# Nanobody designs against a fungal CENP-V/GFA domain protein

The target is a CENP-V/GFA domain-containing protein from Dothideomycetes.

Target sequence: MGKGSCYCGKVSFTYEGEPLNKAICHCTDCQKISGSAYTTNIIVPVEGFNISGTPKKYSAKAATGREVTTVFCGDCGSPLWREGEMSKDTLVVRAGSLDDKGALTAAKPLAEVYTNDRAGWLGEQEGTKQFPEMF

Starting nanobody, numbered sequentially along the chain: EVQLVESGGGLVQPGGSLRLSCVGSGRFDDYIAQGWYRQAPGQEPEFLARIAFIGLLKYADSVKGRFTISRDLAKSTVYLQMDYLKPEDTAVYYCNAILSEDRENAWGQGTQVTVSS

A model of the two together, with the target as the first chain:
């Protein structure tokens, strides 16, 4: 059971079990959405994911052709998770939104995606698989 | 050497369901993707579905909505759930994996699926 929330606390969530995967994404969409050079993510099942509060959503078609919905707090702006990015049955949760002690350390990525878009001053993270795009 | 073993094929009536399994001899982090193909007699092999290491799914248009790929990392197993089967789904179904080390494809031996009354 893991948990997270937005900066102001008005939106929170829980998920069950261990993440299905953990990754850094360097793509230009993630750069824009986060305002950062990359995002850190855990991938969790939709099943067993519970939400408190009323987040806002924004949907757009990703480079993969999938419709991807970004979910965020409408009051404080915190990005929280994305829907439909990998599959309709999984969520890509922003690891920085996790509340459990040590959660961001435990979210150490197994992979980096869109390394073609990695900022030139960043190196590879130790122990990760490197993917120029999603695959 | 990585080995892939398919199971779950058989005879099923039209409209029925089957679940194929594919067990890999290596760890899942040795693969960048796993997938399913099929080949009917006299036909070219057909891509059906793929799951990338990160979890990205892709389906052929011909099976979208009827077939579902999934995996169990702890068991080094990838699955193909096939629903609403039709006679034209009759084929040998092959599991495939793309290896991290050299990006080469590994193939299973195949499992026969026959959809007939």
């Amino acid at each position: 059971m893991g948990k997270g929330s937005c900066y102001c606390g008005k939106v929170s969530f829980t998920y069950e079990g261990e993440p299905l995967n953990k990754a850094i994404c360097h793509c230009t969409d993630c750069q824009k959405i986060s305002g950062s050079a990359y995002t850190t993510n855990i991938i969790v099942p939709v099943e067993g994911f519970n939400i408190s509060g009323t987040p806002k959503k924004y949907s757009a078609k990703a480079a993969t052709g999938r419709e991807v919905t970004t979910v965020f707090c409408g009051d404080c702006g915190s990005p929280l998770w994305r829907e439909g990015e990998m599959s309709k049955d999984t969520l890509v949760v922003r690891a920085g939104s996790l509340d459990d002690k040590g959660a961001l350390t435990a979210a150490k990525p197994l992979a980096e995606v869109y390394t073609n878009d990695r900022a030139g001053w960043l190196g590879e993270q130790e122990g990760t698989k490197q993917f120029p795009e999603m695959f | 050497e990585v080995q892939l073993v398919e199971s779950g094929g058989g005879l099923v009536q039209p409209g029925g369901s089957l679940r194929l399994s594919c067990v890999g001899s290596g760890r899942f982090d040795d693969y960048i993707a796993q997938g399913w193909y099929r080949q009917a007699p006299g036909q070219e092999p057909e891509f059906l579905a793929r799951i990338a290491f990160i979890g990205l799914l892709k389906y052929a248009d011909s099976v979208k909505g009827r077939f579902t790929i999934s995996r169990d990392l702890a068991k080094s197993t990838v699955y193909l759930q096939m629903d609403y089967l039709k006679p034209e789904d009759t084929a040998v179904y092959y599991c495939n994996a793309i290896l991290s080390e050299d990006r080469e494809n590994a193939w299973g031996q195949g499992t026969q699926v026959t959809v007939s009354s």

All structures and effects on binding described here were computed, not measured.

## CDR2 and the neighbouring CDR1

The first design, I54->F in the nanobody's CDR2, was predicted to impair binding severely. The isoleucine had nestled among target residues A23, I43, M86 and V113, and the variant could not be placed reliably. This hydrophobic patch may lack room for a rigid ring.

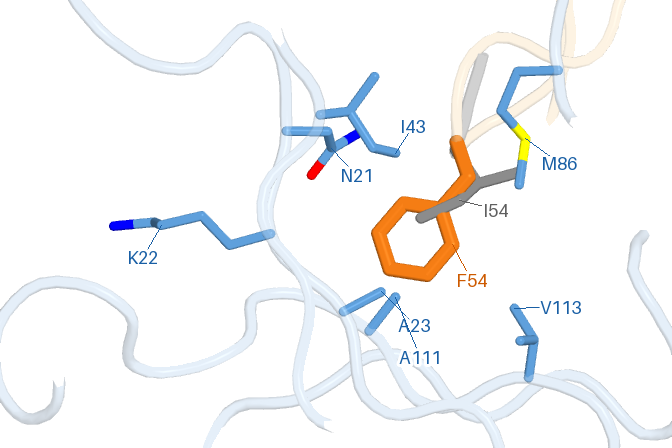
I54->F overlaid on the earlier pose near target A23, I43, M86 and V113, with the old side chain gray, the new one orange and target residues blue. Each close-up shows one of several predicted models, with close polar atoms joined by dashes; the text goes by what most predictions agree on, which may be fewer bonds.

Next door, F53->L was also predicted to impair binding greatly. F53 had lain against target A111, K129 and F131, with a backbone hydrogen bond to N21. Leucine gave no dependable model, suggesting that hydrophobicity could not replace the broad aromatic face.

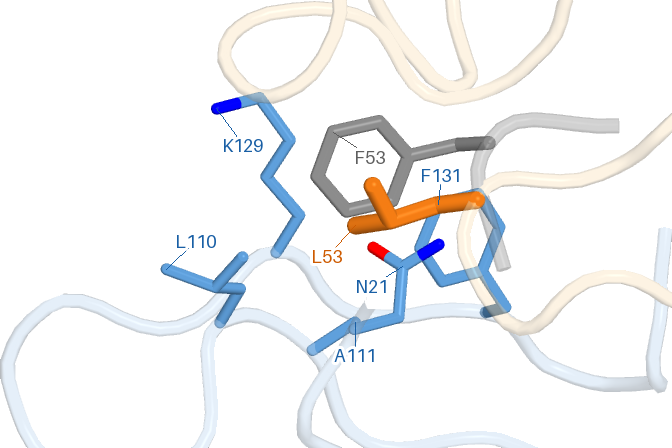
F53->L with target N21, A111, K129 and F131.

I32->V/L56->W, spanning CDR1 and CDR2, was predicted to improve binding and became the running best. V32 kept the contact with target F131 and added F135. Where L56 had reached only target M86 and M134, tryptophan also covered T64, R66 and F135. The wider coverage plausibly helped, although neither mutation was tried alone.

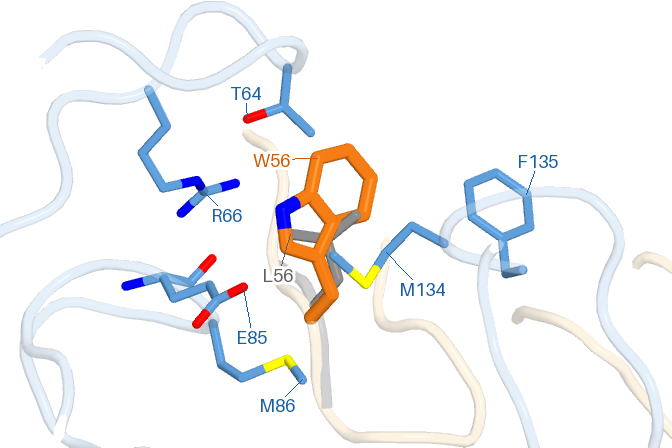
L56->W with target T64, R66, M86, M134 and F135.

A large predicted impairment followed from K58->R in CDR2. The lysine had only grazed target R66, and the variant's position was uncertain. Both side chains are positive, so charge alone did not explain the result, nor did that faint contact.

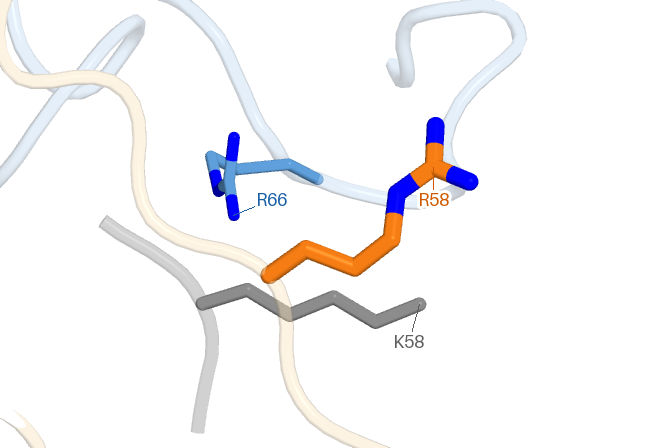
K58->R beside target R66.

V32->W/I54->P was predicted to impair binding sharply. V32 had met target F131 and F135, while I54 had touched N21, A23, I43 and M86. No trustworthy complex emerged. Tryptophan's bulk or proline's constraint on the CDR2 backbone could have been responsible.

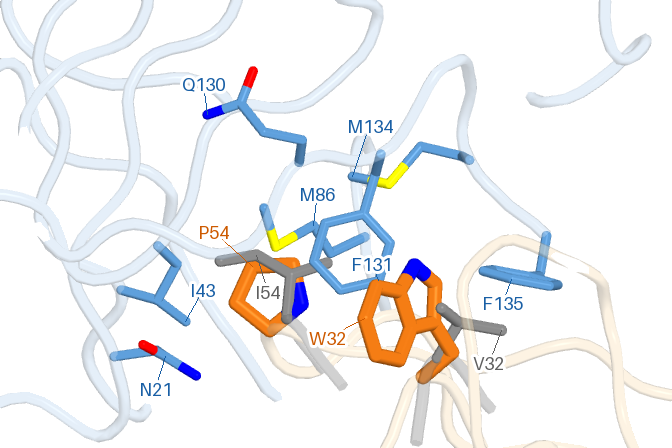
V32->W/I54->P near target N21, I43, M86, F131 and F135.

With V32->L/W56->G/L57->K, the predicted impairment was again large, and the binding mode was unresolved. Besides lengthening residue 32, this design removed the tryptophan's broad surface. It also put a charge at CDR2 position 57, where leucine had touched target S87 and made backbone hydrogen bonds to R66 and M86. These effects could not be separated.

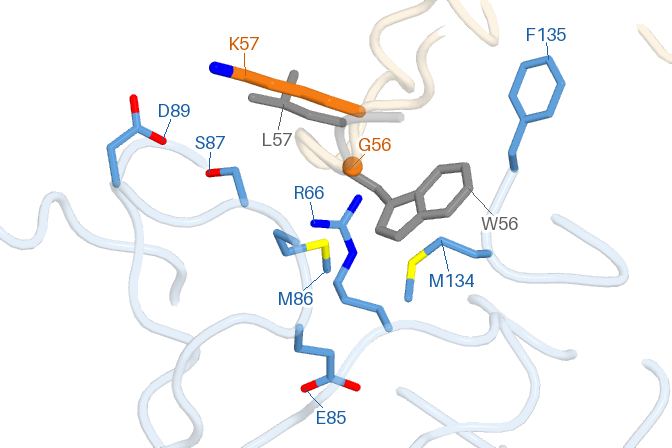
W56->G/L57->K near target R66, M86, S87, M134 and F135.

Y31->H/G55->T/R103->Q, one mutation in each CDR, was predicted to impair binding heavily. Y31 had made no lasting contact, G55 had brushed target M86, and R103 had skimmed F131, P132 and F135. Such light contacts did not account for the loss of a reliable model, though replacing glycine might have strained CDR2.

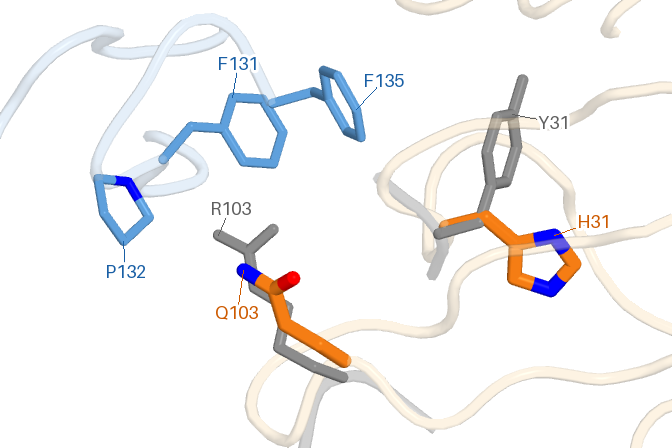
Y31->H and R103->Q overlaid on the earlier pose near target F131, P132 and F135.

D30->A/V32->Y/W56->S was predicted to impair binding. In CDR1, A30 made a backbone hydrogen bond to target K129, which the aspartate had scarcely reached. Y32 gave up target F135 but touched K129 and F131 and hydrogen-bonded to the Q130 backbone. S56 lost target T64 and R66, and these losses may have outweighed the new bonds.

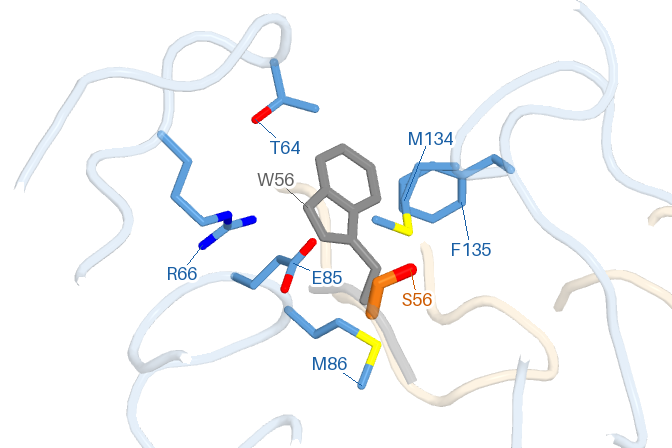
W56->S with target T64, R66, M86, M134 and F135.

## CDR3 and the rim around target K129 to F131

S100->Y in CDR3 was predicted to improve binding greatly, and it joined V32 and W56 in the running best. The serine had made no persistent contact. Tyrosine rested against target K129 and F131 and hydrogen-bonded to the backbone of Q130. It probably suited this strand because its ring could cover both an aromatic neighbour and a lysine's aliphatic stem while its hydroxyl reached the main chain.

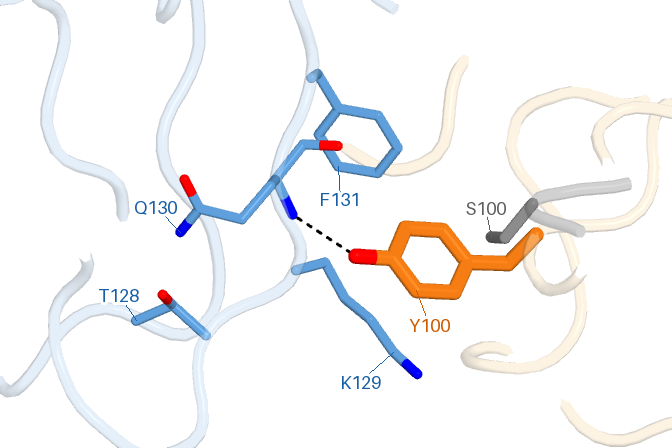
S100->Y with target K129, Q130 and F131.

The design F28->Q/D29->T/L57->H was predicted to impair binding. In CDR1, residue 28 still had no stable contact, and T29 kept the backbone hydrogen bond to target K129. H57 preserved leucine's interactions with target R66, M86 and S87. The unchanged contacts left the decline unexplained.

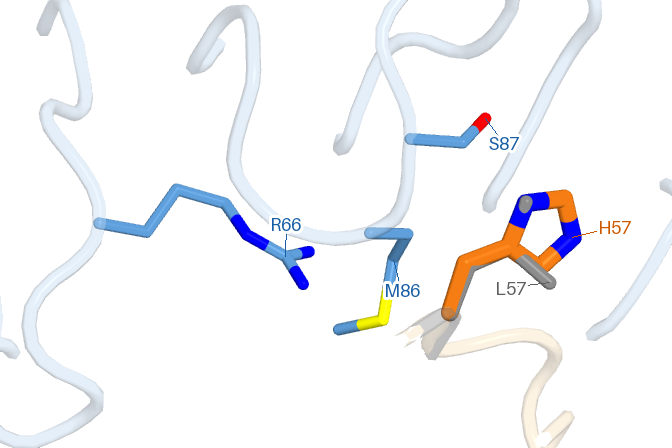
L57->H with target R66, M86 and S87.

Y100->F, which removed just the hydroxyl, was predicted to impair binding. The ring still met target K129 and F131, but the hydrogen bond to the Q130 backbone disappeared. That bond therefore seemed to supply part of tyrosine's advantage.

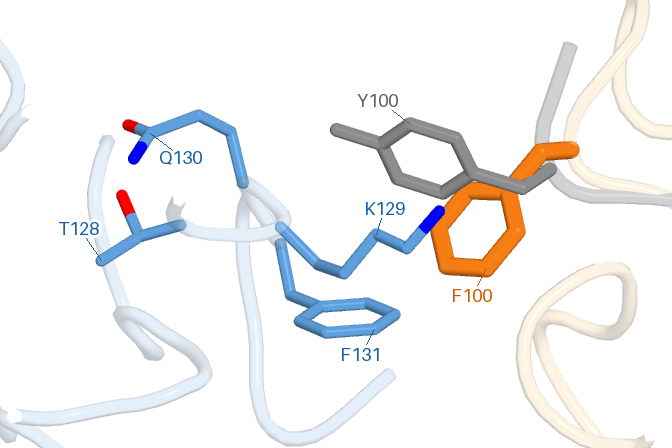
Y100->F with target K129, Q130 and F131.

For R50->V/G55->V/Y100->A, the prediction was severely impaired binding. In CDR2, R50 had leaned on target F135, and G55 had lightly touched M86. Alanine could provide neither Y100's ring nor its hydrogen bond, and the complex could not be modelled with confidence. Earlier designs had held a pose with serine at 100, so the CDR2 mutations probably contributed.

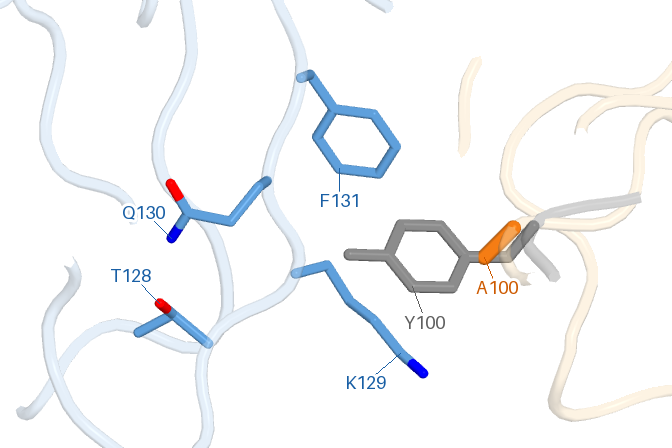
Y100->A overlaid on the earlier pose near target K129, Q130 and F131.

F53->V/I98->K/Y100->F was likewise predicted to impair binding greatly, leaving no credible pose. It removed the ring that had contacted target L110, A111, K129 and F131, added a charge at a CDR3 position just touching F135, and dropped the tyrosine hydroxyl. Y100->F alone had been milder, which implicated one or both of the other mutations.

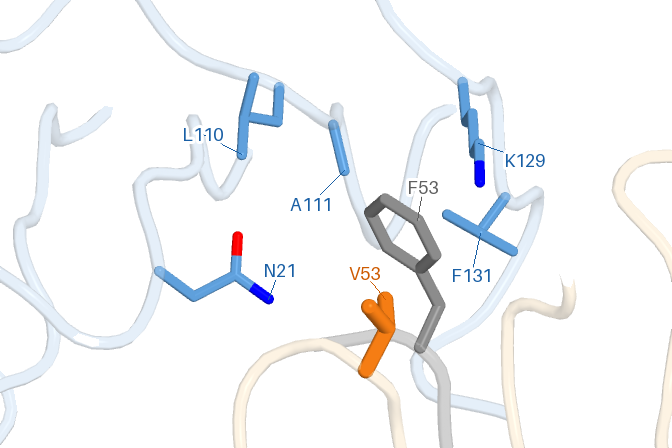
F53->V with target N21, L110, A111, K129 and F131.

## The surface around target M86 and F135

By itself, G55->I was predicted to impair binding drastically. The glycine had made only glancing contact with target M86, yet the variant had no reliable placement. As with the threonine and valine tried earlier, a branched side chain may have crowded the target or disfavoured the shape of the CDR2 turn.

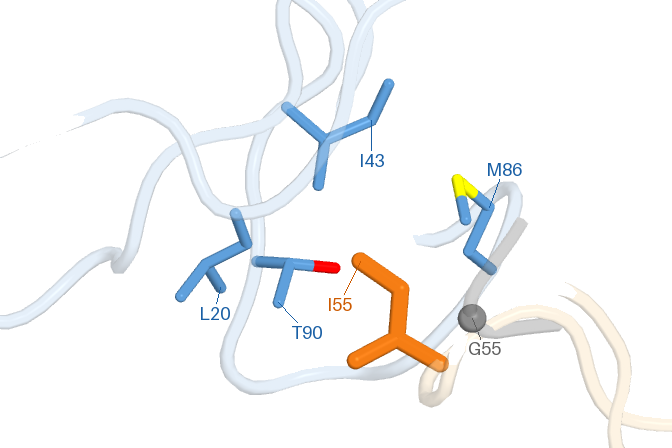
G55->I near target L20, I43, M86 and T90.

V32->W/W56->M brought a large predicted impairment. W32 reached the same target residues as valine, F131 and F135. M56 retained target M86 and M134 but lost T64, R66, F135 and a hydrogen bond that W56 had made to the E85 backbone in the running best. The smaller footprint was a likely cause, though crowding at 32 could also have mattered.

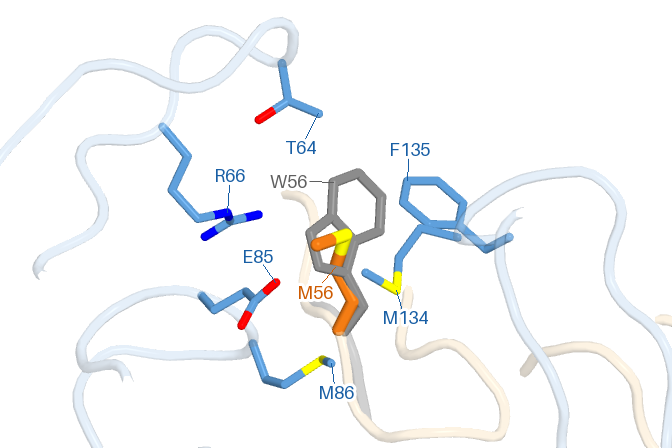
W56->M with target T64, R66, E85, M86, M134 and F135.

F28->R/A52->V/K58->Q was predicted to improve binding, and all three mutations entered the running best. R28 hydrogen-bonded to the backbone of target L20, where phenylalanine had made no regular contact. In CDR2, V52 kept alanine's contact with target F135 using a larger side chain. Q58 stayed marginally in touch with target R66 and also brushed F135. The new bond, fuller packing or removal of a positive charge near R66 could each have helped.

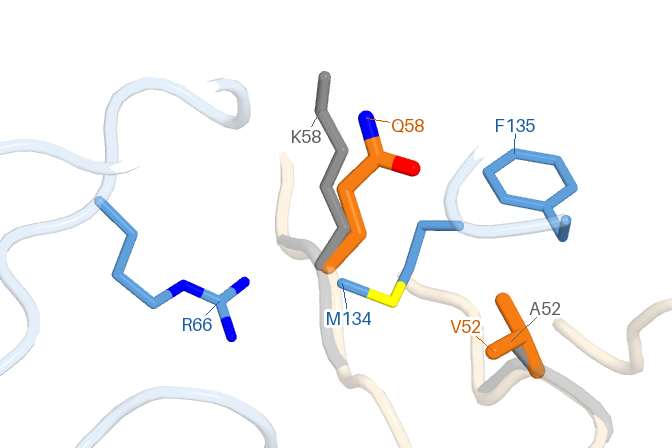
A52->V/K58->Q with target R66, M134 and F135.

I54->V/L57->F was predicted to impair binding markedly, with no dependable complex. I54 had been touching target N21, M86, V113 and M134, while L57 had lain along R66, M86 and S87. Valine may have underfilled its site, or phenylalanine may have disturbed the backbone pairing.

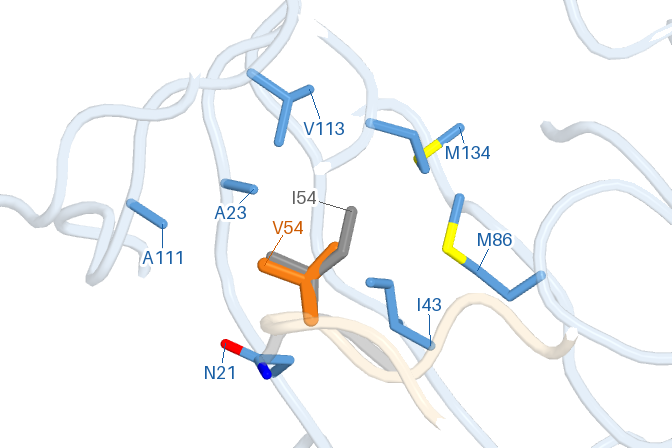
I54->V overlaid on the earlier pose near target N21, M86, V113 and M134.

W56->Y was predicted to impair binding. Tyrosine kept the contacts with target T64, R66, M86 and M134 but lost F135. A single ring apparently could not span everything that the larger indole had covered.

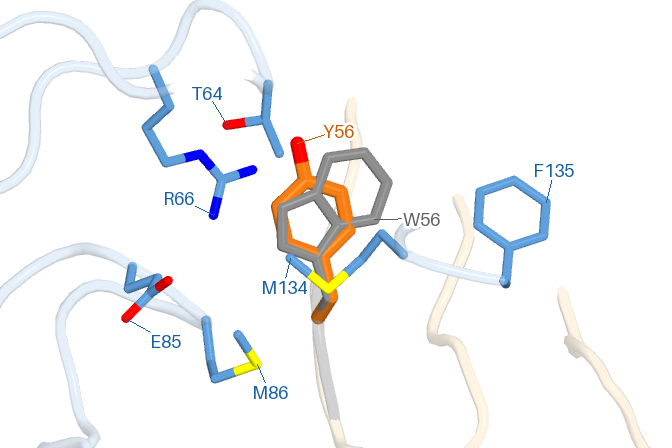
W56->Y with target T64, R66, M86, M134 and F135.

## The assembled interface

The best design overall carried F28->R/I32->V/A52->V/L56->W/K58->Q/S100->Y. It was predicted to bind far better than the starting nanobody, and its interface was modelled with confidence.

Final sequence: EVQLVESGGGLVQPGGSLRLSCVGSGRRDDYVAQGWYRQAPGQEPEFLARIVFIGWLQYADSVKGRFTISRDLAKSTVYLQMDYLKPEDTAVYYCNAILYEDRENAWGQGTQVTVSS

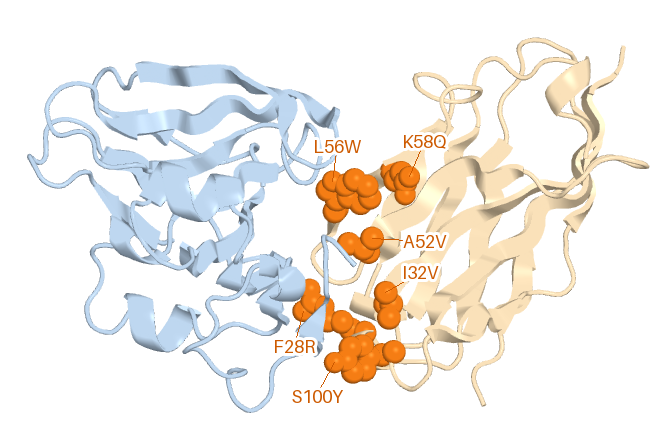
The final complex, with the target pale blue, the nanobody pale orange and side chains that differ from the start as orange spheres.

## What the target wants from a binder

The predictions favored a largely hydrophobic CDR2 as the core of the interface. They preferred phenylalanine at nanobody position 53 against target L110, A111, K129 and F131, isoleucine at 54 beside target M86 and V113, and glycine at 55. Tryptophan at 56 spanned target T64, R66, M86, M134 and F135, while L57 supplied backbone hydrogen bonds to target R66 and M86. In CDR3, they favored tyrosine at 100, with its ring against target K129 and F131 and its hydroxyl at the Q130 backbone.

Support was less direct for nanobody V32 and V52 against target F135, R28 at the target L20 backbone, and neutral Q58 near target R66, because each arrived with other mutations. Nanobody D29 and R50 kept their contacts with target K129 and F135, respectively, but were never varied alone.

The predictions argued against shrinking nanobody residue 53 or 56, enlarging 54, placing a branched side chain at 55, using arginine at 58, or removing the hydroxyl at 100. Large aromatics at 32 and replacements for L57 also merit caution, although they appeared only in combinations.